# Designing a minibinder for a DUF4178 domain-containing protein

The target is a DUF4178 domain-containing protein from Gammaproteobacteria.

Target sequence: MNDLKQQLQAIRSLEVLPLQESQKLDITSIKKGGFIELNNDTWQIVNYYSYLDVKWKDFSPRKKDYWVIELELYSLTKGIKTFVEWEIDDELEVCLTDASIKLRDIKYEGKSLSRKDLAYIEDEEEGEVKFAGTKYFYSDDDTWAGLFFKSAEDAKAKTNSTPLRVYEFESDDGQYLTIESWHGNEDKVEREAFVSHSIKSKDIQVLQKSGQL

Starting binder: LKEEYEEFIKDFDEKDDEQYRKIYDLIIEALKEEGKSKDELRAEKERVEKNLEKLPGKKSGIFRLQLMALDAMLK

Structure prediction before any mutation:
């Protein structure tokens, strides 16, 4: 079975929500199999990920749950995936991933950022890195630890989680560089990185809230 | 088709041309495999037109590709 054929059938079967209904909705209403319009392109939500905020040192629970939602998006016409992340901190905040990046391309003091360098930056609560000609400054306030859940069902049950630490850096013009340290394997911490930027909730039009994948 | 496609692609990043052609061809292939009547194709076209009308600027590439493919099948 061809995944492209299934994705094509989903978009060909799509009935876009009436404008008066879609105007009442935002990204928080969207689940796996939904569709959005963003940047003049149509995106299917192919995965729904949840992150539960936890204590930094030991990943132990906080008294009150705080969730960050990450939607994996795919565009048939671009042939690429990206991510939209949202959270509610007094108001809805939405970020769009611009690119996954290689850790070796993140420079600290002229050389590739090491694990030891990242630990030093965390301990000092300040530091700067460079990627693709842009400087990003450590944001201790936006640096946090979480439990990752790969589905809404797992998040609701709080099962099958993976702990991570999220290190945030911000450029002068409001772009973000994020380094994730994944602690799912007790023998090896895996790291991933990406760059992103904030978008307004109104930049996203909900076309369909959910669907069968 | 050539003139319609060239007008269409002006609204989008030229680097995406290969992917748009691939998706257009897949839509045509799917429509041929399904063997729908012209009345069924016209009904699908009307639904896609209604979808496109609900989008800002009416410029979503995937719905426009669907319309181009349906028009080609209806000739």
């Amino acid at each position: 079975m061809n995944d492209l054929k299934q994705q094509l059938q989903a978009i060909r079967s799509l009935e876009v929500l009436p404008l008066q209904e879609s105007q009442k909705l935002d990204i928080t209403s969207i689940k796996k199999g939904g569709f959005i319009e963003l940047n003049n392109d149509t995106w299917q939500i192919v995965n729904y990920y949840s992150y539960l905020d936890v204590k930094w040192k030991d990943f132990s629970p906080r008294k009150k749950d705080y969730w960050v939602i990450e939607l994996e998006l795919y565009s048939l016409t671009k042939g690429i995936k990206t991510f939209v992340e949202w959270e509610i901190d007094d108001e809805l905040e939405v970020c769009l991933t611009d690119a996954s990046i290689k850790l070796r391309d993140i420079k600290y003091e002229g050389k590739s950022l090491s694990r030891k360098d990242l630990a030093y930056i965390e301990d000092e609560e300040e530091g700067e890195v460079k990627f693709a000609g842009t400087k990003y400054f450590y944001s201790d306030d936006d640096t946090w630890a979480g439990l990752f859940f790969k589905s809404a069902e797992d998040a609701k049950a709080k099962t099958n989680s993976t702990p991570l630490r999220v290190y945030e850096f911000e450029s002068d013009d409001g772009q973000y560089l994020t380094i994730e340290s994944w602690h799912g394997n007790e023998d090896k911490v895996e790291r991933e990185a990406f760059v992103s930027h904030s978008i307004k909730s109104k930049d996203i039009q909900v076309l369909q809230k959910s669907g069968q994948l | 088709l050539k003139e319609e496609y060239e007008e269409f692609i002006k609204d989008f990043d030229e680097k995406d041309d290969e992917q748009y052609r691939k998706i257009y061809d897949l839509i045509i292939e799917a429509l041929k495999e399904e063997g729908k009547s012209k009345d069924e194709l016209r009904a699908e076209k009307e639904r896609v037109e209604k979808n496109l009308e609900k989008l800002p600027g009416k410029k979503s590439g995937i719905f426009r590709l669907q319309l181009m493919a349906l028009d080609a099948m209806l000739k």

All structures here are generated by computer, and the effects on binding are predicted from them rather than measured.

## Helical contacts around target Arg12 and Thr77

Trial 1. Do the binder mutations p.Leu26Val, p.Glu34Arg, p.Lys54Arg and p.Leu65Glu improve binding?

Prediction: No, they make it far worse, so the starting design remains the current lead. The variant cannot be placed reliably on the target, leaving its contacts unknown. Binder Glu34 normally forms a salt bridge with target Arg12, which an arginine could repel, but any of the four mutations may contribute.

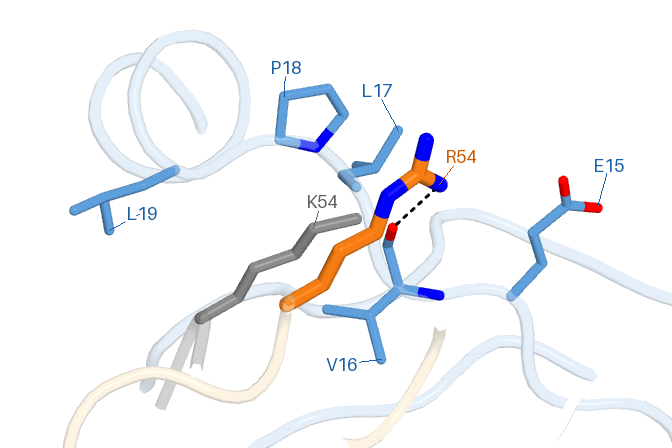
The p.Lys54Arg site beside target Glu15 to Leu19, with the old side chain gray, the new one orange and target residues blue. In every panel, a dashed line is a polar contact in that particular model; the description keeps to bonds found in a majority of the models.

Trial 2. Does combining p.Arg47Lys and p.Gly61Pro raise, lower or preserve binding?

Prediction: It raises binding, and both mutations enter the current lead. Like arginine, binder Lys47 hydrogen-bonds to the target's Arg12 backbone and rests against its Glu15. Binder Gly61 only grazes target Thr77, whereas proline fits against target Asp41 and Thr77. Its rigid ring may also steady the start of binder helix 4, though neither mutation is tested alone.

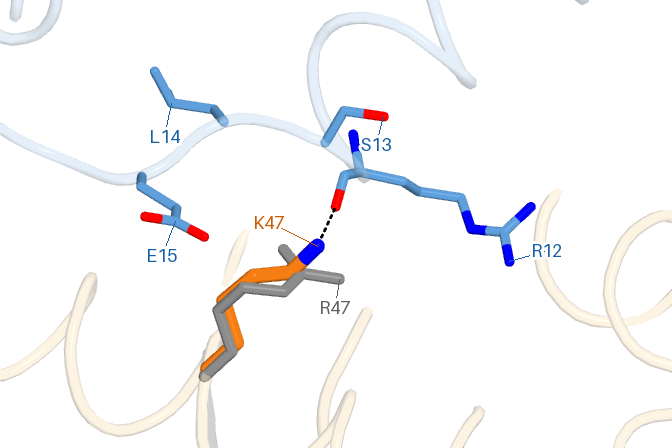
The p.Arg47Lys site with target Arg12 to Glu15.

Trial 3. Does a variant with p.Gln19Leu, p.Ala30Val, p.Glu44Asp and p.Gln66Phe bind less well than the current lead?

Prediction: Yes, much less well. Leucine cannot make binder Gln19's hydrogen bond to the target Leu76 backbone, and the salt bridge from binder Asp16 to target Lys78 disappears too. These losses may outweigh the new contacts of binder Val30 and Phe66 around target Leu8. Binder Asp44 still pairs with target Arg12.

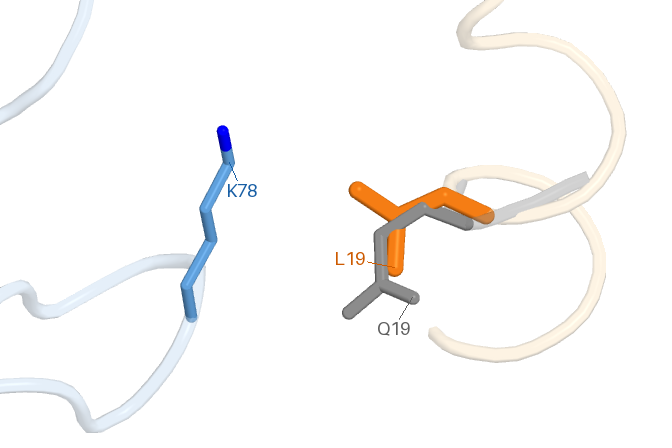
The p.Gln19Leu site near target Lys78, with the old binder overlaid on the new pose.

Trial 4. Relative to the current lead, would p.Ile27Phe with p.Pro56Arg raise or lower binding?

Prediction: Neither; binding likely stays about the same, and the pair is not kept. Binder Phe27 retains target Leu8 and reaches target Arg12, while binder Arg56 adds hydrogen bonds to target Lys202 and Gln205. Binder Phe63, however, loses target Ile11. Extra contacts need not bring a net gain.

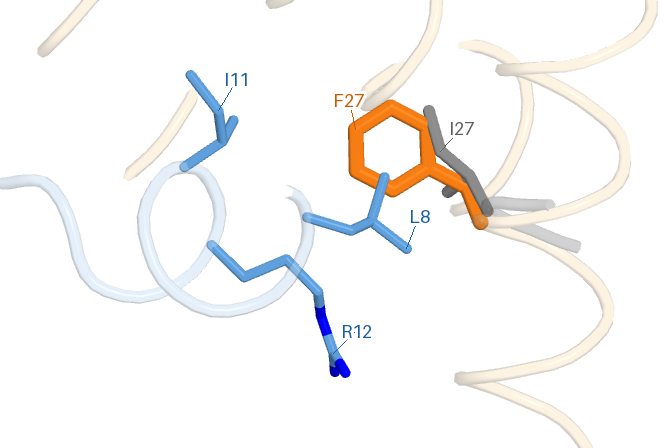
The p.Ile27Phe site with target Leu8, Ile11 and Arg12.

## Binder helix 4

Trial 5. If only variants that improve binding are worth making, does p.Leu65Tyr with p.Gln66Lys qualify?

Prediction: It doesn't; binding falls sharply. In the current lead, binder Leu65 just brushes target Thr77, and binder Gln66 brushes target Ile11 and Arg12. A lysine near that arginine could be repelled, but no dependable structure emerges to check this.

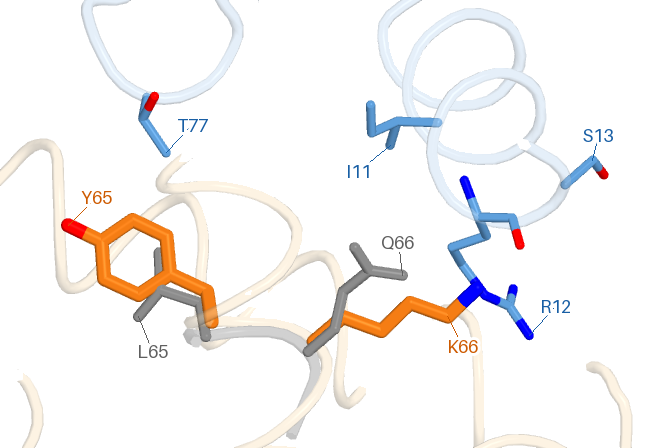
The p.Gln66Lys and p.Leu65Tyr variant overlaid on the earlier design's pose, with target Ile11, Arg12, Ser13 and Thr77.

Trial 6. Do p.Leu31Ile and p.Leu65Tyr improve binding?

Prediction: No, they make it much worse. Binder position 31 stays at the fringe of target Arg12. Binder Tyr65 now lies against target Thr77, while binder Gln19 loses that residue and binder Asp16 loses its salt bridge. The bulky ring may unsettle this patch, although its effect is not isolated.

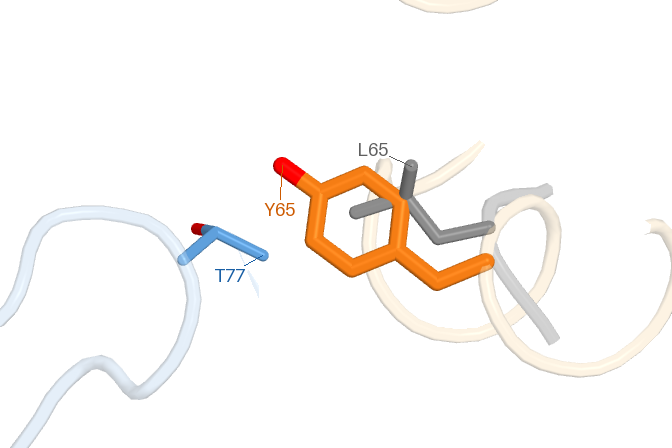
The p.Leu65Tyr site beside target Thr77.

Trial 7. Does pairing p.Phe63Leu with p.Leu65Gly raise, lower or preserve binding?

Prediction: It lowers binding greatly. Binder Phe63 covers the target's hydrophobic Ile11, Leu14 and Val16, whereas neither new residue holds a steady target contact. Leucine may be too small for that patch, and glycine may loosen the helix. The binder's Asp16 salt bridge and Gln19 hydrogen bond also vanish.

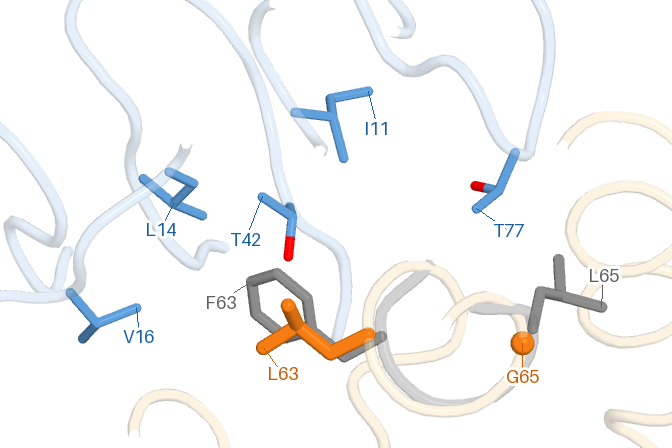
The p.Phe63Leu and p.Leu65Gly sites with target Ile11, Leu14, Val16, Thr42 and Thr77.

## The target loops around Val16 and Lys78

Trial 8. Does a variant with p.Tyr20His, p.Lys22Arg, p.Glu44Arg and p.Lys54Arg bind less well than the current lead?

Prediction: Yes, far less well. Binder His20 and Arg54 keep their predecessors' contacts, and binder Arg22 settles against target Leu4. The likeliest problem is binder Arg44, which replaces a salt bridge to target Arg12 with a nearby positive charge, even though it hydrogen-bonds to that residue's backbone.

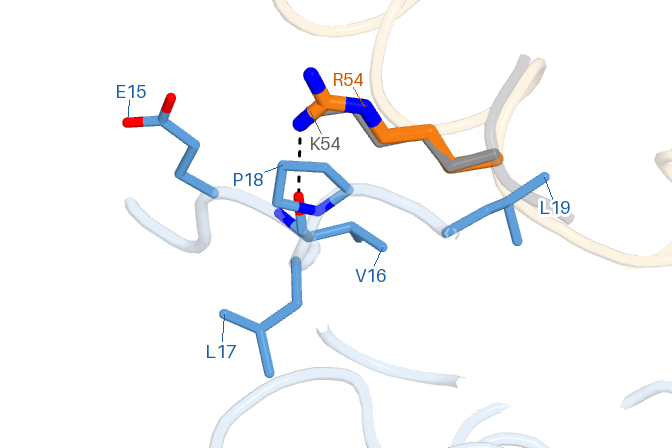
The p.Lys54Arg site along target Glu15 to Leu19.

Trial 9. Would p.Gln19Phe with p.Pro61Thr raise or lower binding relative to the current lead?

Prediction: Lower it, most likely. Binder Phe19 still lies along target Thr77 to Gly79, but its ring cannot replace the hydrogen bond to target Leu76. Binder Thr61 keeps target Thr77 but not target Asp41, and binder Asp16 loses its salt bridge. Packing alone seems a poor substitute for the polar contacts here.

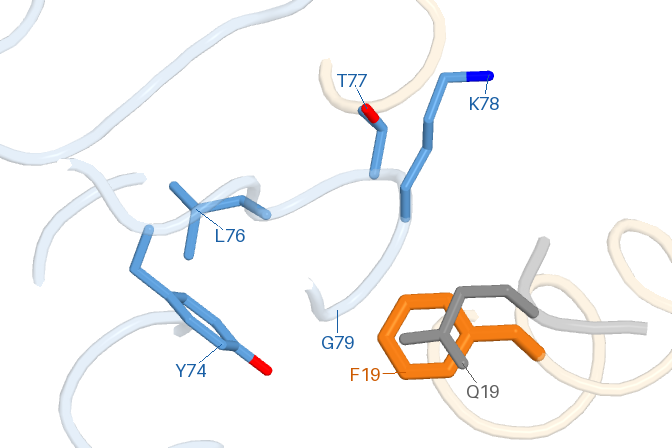
The p.Gln19Phe site with target Tyr74 and Leu76 to Gly79.

Trial 10. On a budget reserved for better binders, does the combination of p.Tyr20His, p.Leu26Phe, p.Ala30Val and p.Lys54Ser qualify?

Prediction: It doesn't; binding is roughly flat. Binder His20 adds a hydrogen bond to the target Thr77 backbone, and binder Phe26 and Val30 sit more fully against target Leu8. The short binder Ser54 gives up target Pro18 and a hydrogen bond to target Val16. Gains and losses may cancel.

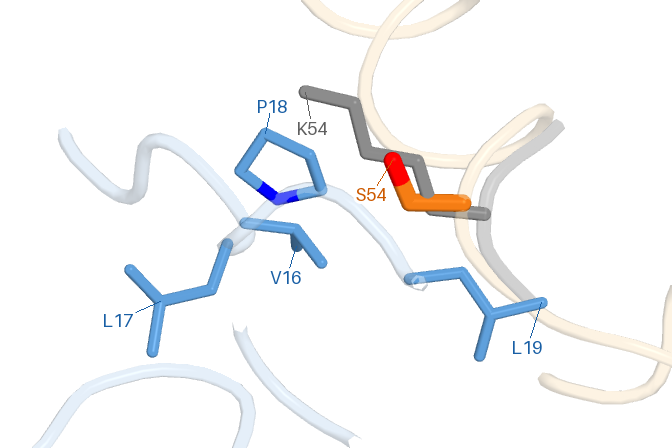
The p.Lys54Ser site with target Val16 to Leu19.

Trial 11. Do p.Asp16Arg, p.Ser60Tyr, p.Ile62Gly and p.Leu65Asn improve binding?

Prediction: No, they weaken it severely. Binder Arg16 puts a like charge beside target Lys78, and binder Tyr60 touches target Thr42 without serine's hydrogen bond. Removing the binder's Ile62 side chain gives up packing against target Ile11, Thr42 and Thr77, while binder Asn65 finds no steady partner. Several of these changes could share the blame.

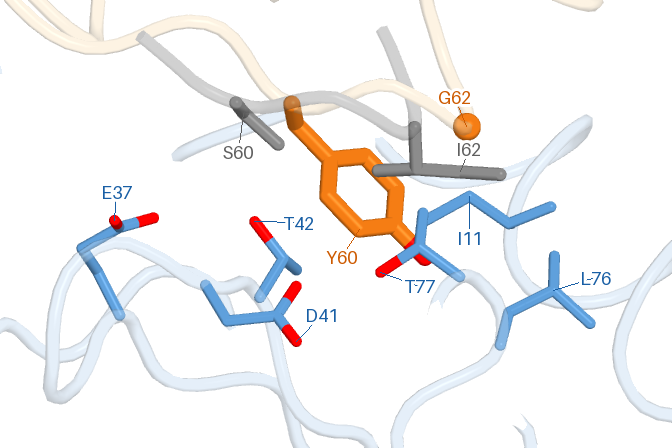
The p.Ser60Tyr and p.Ile62Gly sites with target Ile11, Glu37, Asp41, Thr42, Leu76 and Thr77.

Trial 12. Does a variant with p.Asp16Ser, p.Glu34Lys, p.Lys54Glu and p.Ser60Arg bind less well than the current lead?

Prediction: Yes, by a wide margin. Its position on the target is too uncertain to assign contacts. The mutations remove acidic partners of target Lys78 and Arg12, so poorer charge matching is a plausible cause.

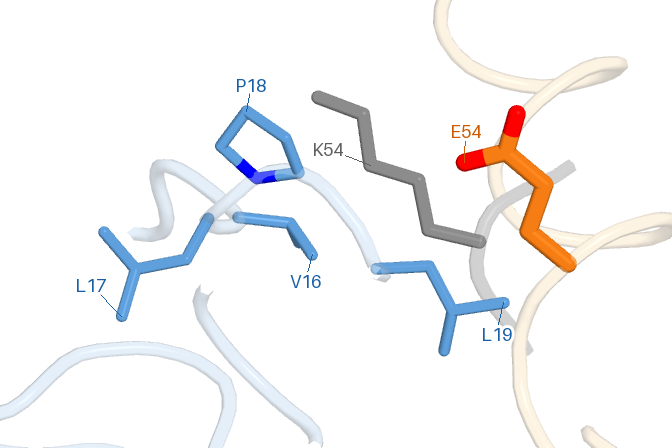
The p.Lys54Glu site with target Val16 to Leu19.

Trial 13. Would p.Gln19Ile, p.Glu33Tyr, p.Pro56Leu and p.Phe63Leu together raise or lower binding?

Prediction: Lower it, most likely by a lot. Binder Ile19 keeps only target Thr77, losing the hydrogen bond to target Leu76, and binder Leu63 scarcely reaches target Ile11. Both changes echo earlier losses at these positions. Binder Leu56 gains target Leu19, apparently too little to compensate, and binder position 33 still has no steady contact.

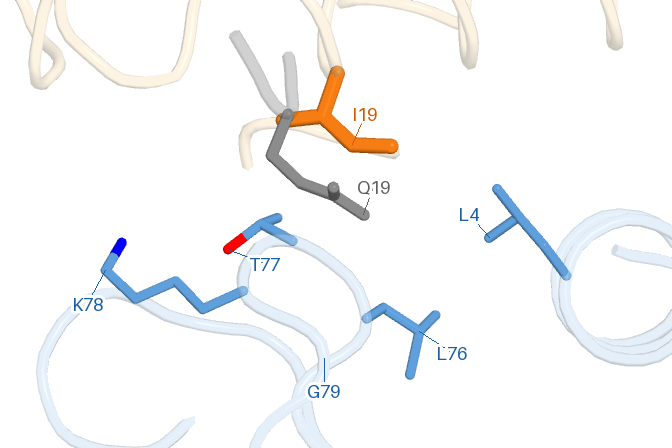
The p.Gln19Ile site with target Leu4 and Leu76 to Gly79.

Trial 14. If a variant must improve binding to earn a place, does p.Ile28Val with p.Lys54Asn qualify?

Prediction: It doesn't; binding is about level, and the current lead stands. Binder position 28 has no steady target contact either way. Binder Asn54 trades lysine's hydrogen bond to the target's Val16 backbone for one to its Leu19 backbone, keeping target Pro18 and Gln205. This looks like an even exchange.

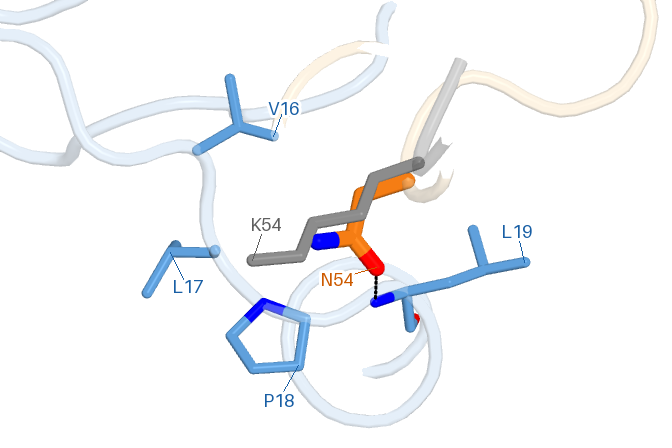
The p.Lys54Asn site with target Val16 to Leu19.

Trial 15. Do p.Ile23Val, p.Ala30Ser, p.Lys54Asn and p.Gln66Glu improve binding?

Prediction: Yes, and all four join the current lead. Binder Val23 keeps target Leu76, binder Ser30 makes only glancing contacts, and binder Asn54 again bonds to the target Leu19 backbone. Binder Glu66 rests against target Arg12, where its negative charge may help, although no salt bridge appears. Elsewhere, binder Leu26, Pro56 and Lys58 gain packing, while binder Ser60 loses its hydrogen bond to target Thr42. No single mutation can take the credit.

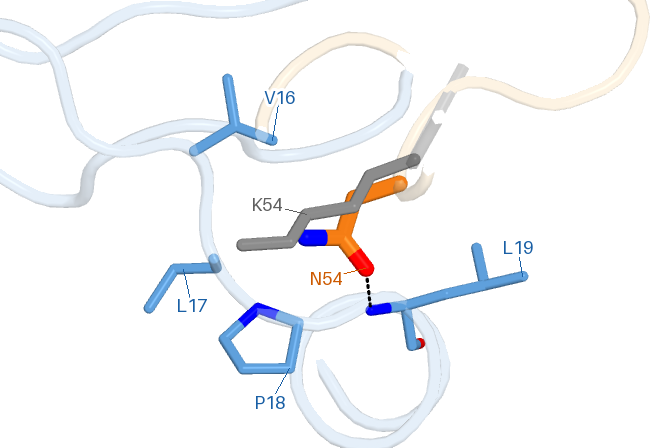
The p.Lys54Asn site beside target Val16, Leu17, Pro18 and Leu19.

## The whole interface

The best design by predicted binding comes from trial 15 and carries p.Ile23Val, p.Ala30Ser, p.Arg47Lys, p.Lys54Asn, p.Gly61Pro and p.Gln66Glu. Its interface is modelled with confidence.

Final binder: LKEEYEEFIKDFDEKDDEQYRKVYDLIIESLKEEGKSKDELRAEKEKVEKNLENLPGKKSPIFRLELMALDAMLK

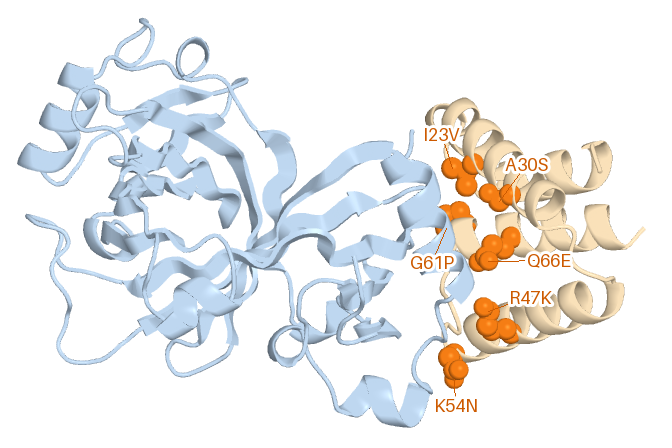
The final complex, with the target pale blue, the binder pale orange and side chains that differ from the start as orange spheres.

Because mutations always come in groups, lessons about single positions are inferences. The predictions favor acidic binder residues facing the target's positive charges: Asp16 at target Lys78, and Glu34, Glu44 and perhaps Glu66 around target Arg12. They also favor side chains that hydrogen-bond to the target's backbone, notably binder Gln19, along with Lys47 and the never-mutated Asn51. Binder Ile62 and Phe63 supply bulky hydrophobic packing, with proline well suited to position 61. Binder position 54 appears more tolerant, accepting lysine, serine or asparagine.

The predictions argue against positive charges at binder positions 16, 34 and 44, hydrophobic replacements for its Gln19, and smaller side chains at 62 and 63. They also favor keeping binder Leu65: every variant that replaces it fares far worse, although its slight contact with the target does not explain why.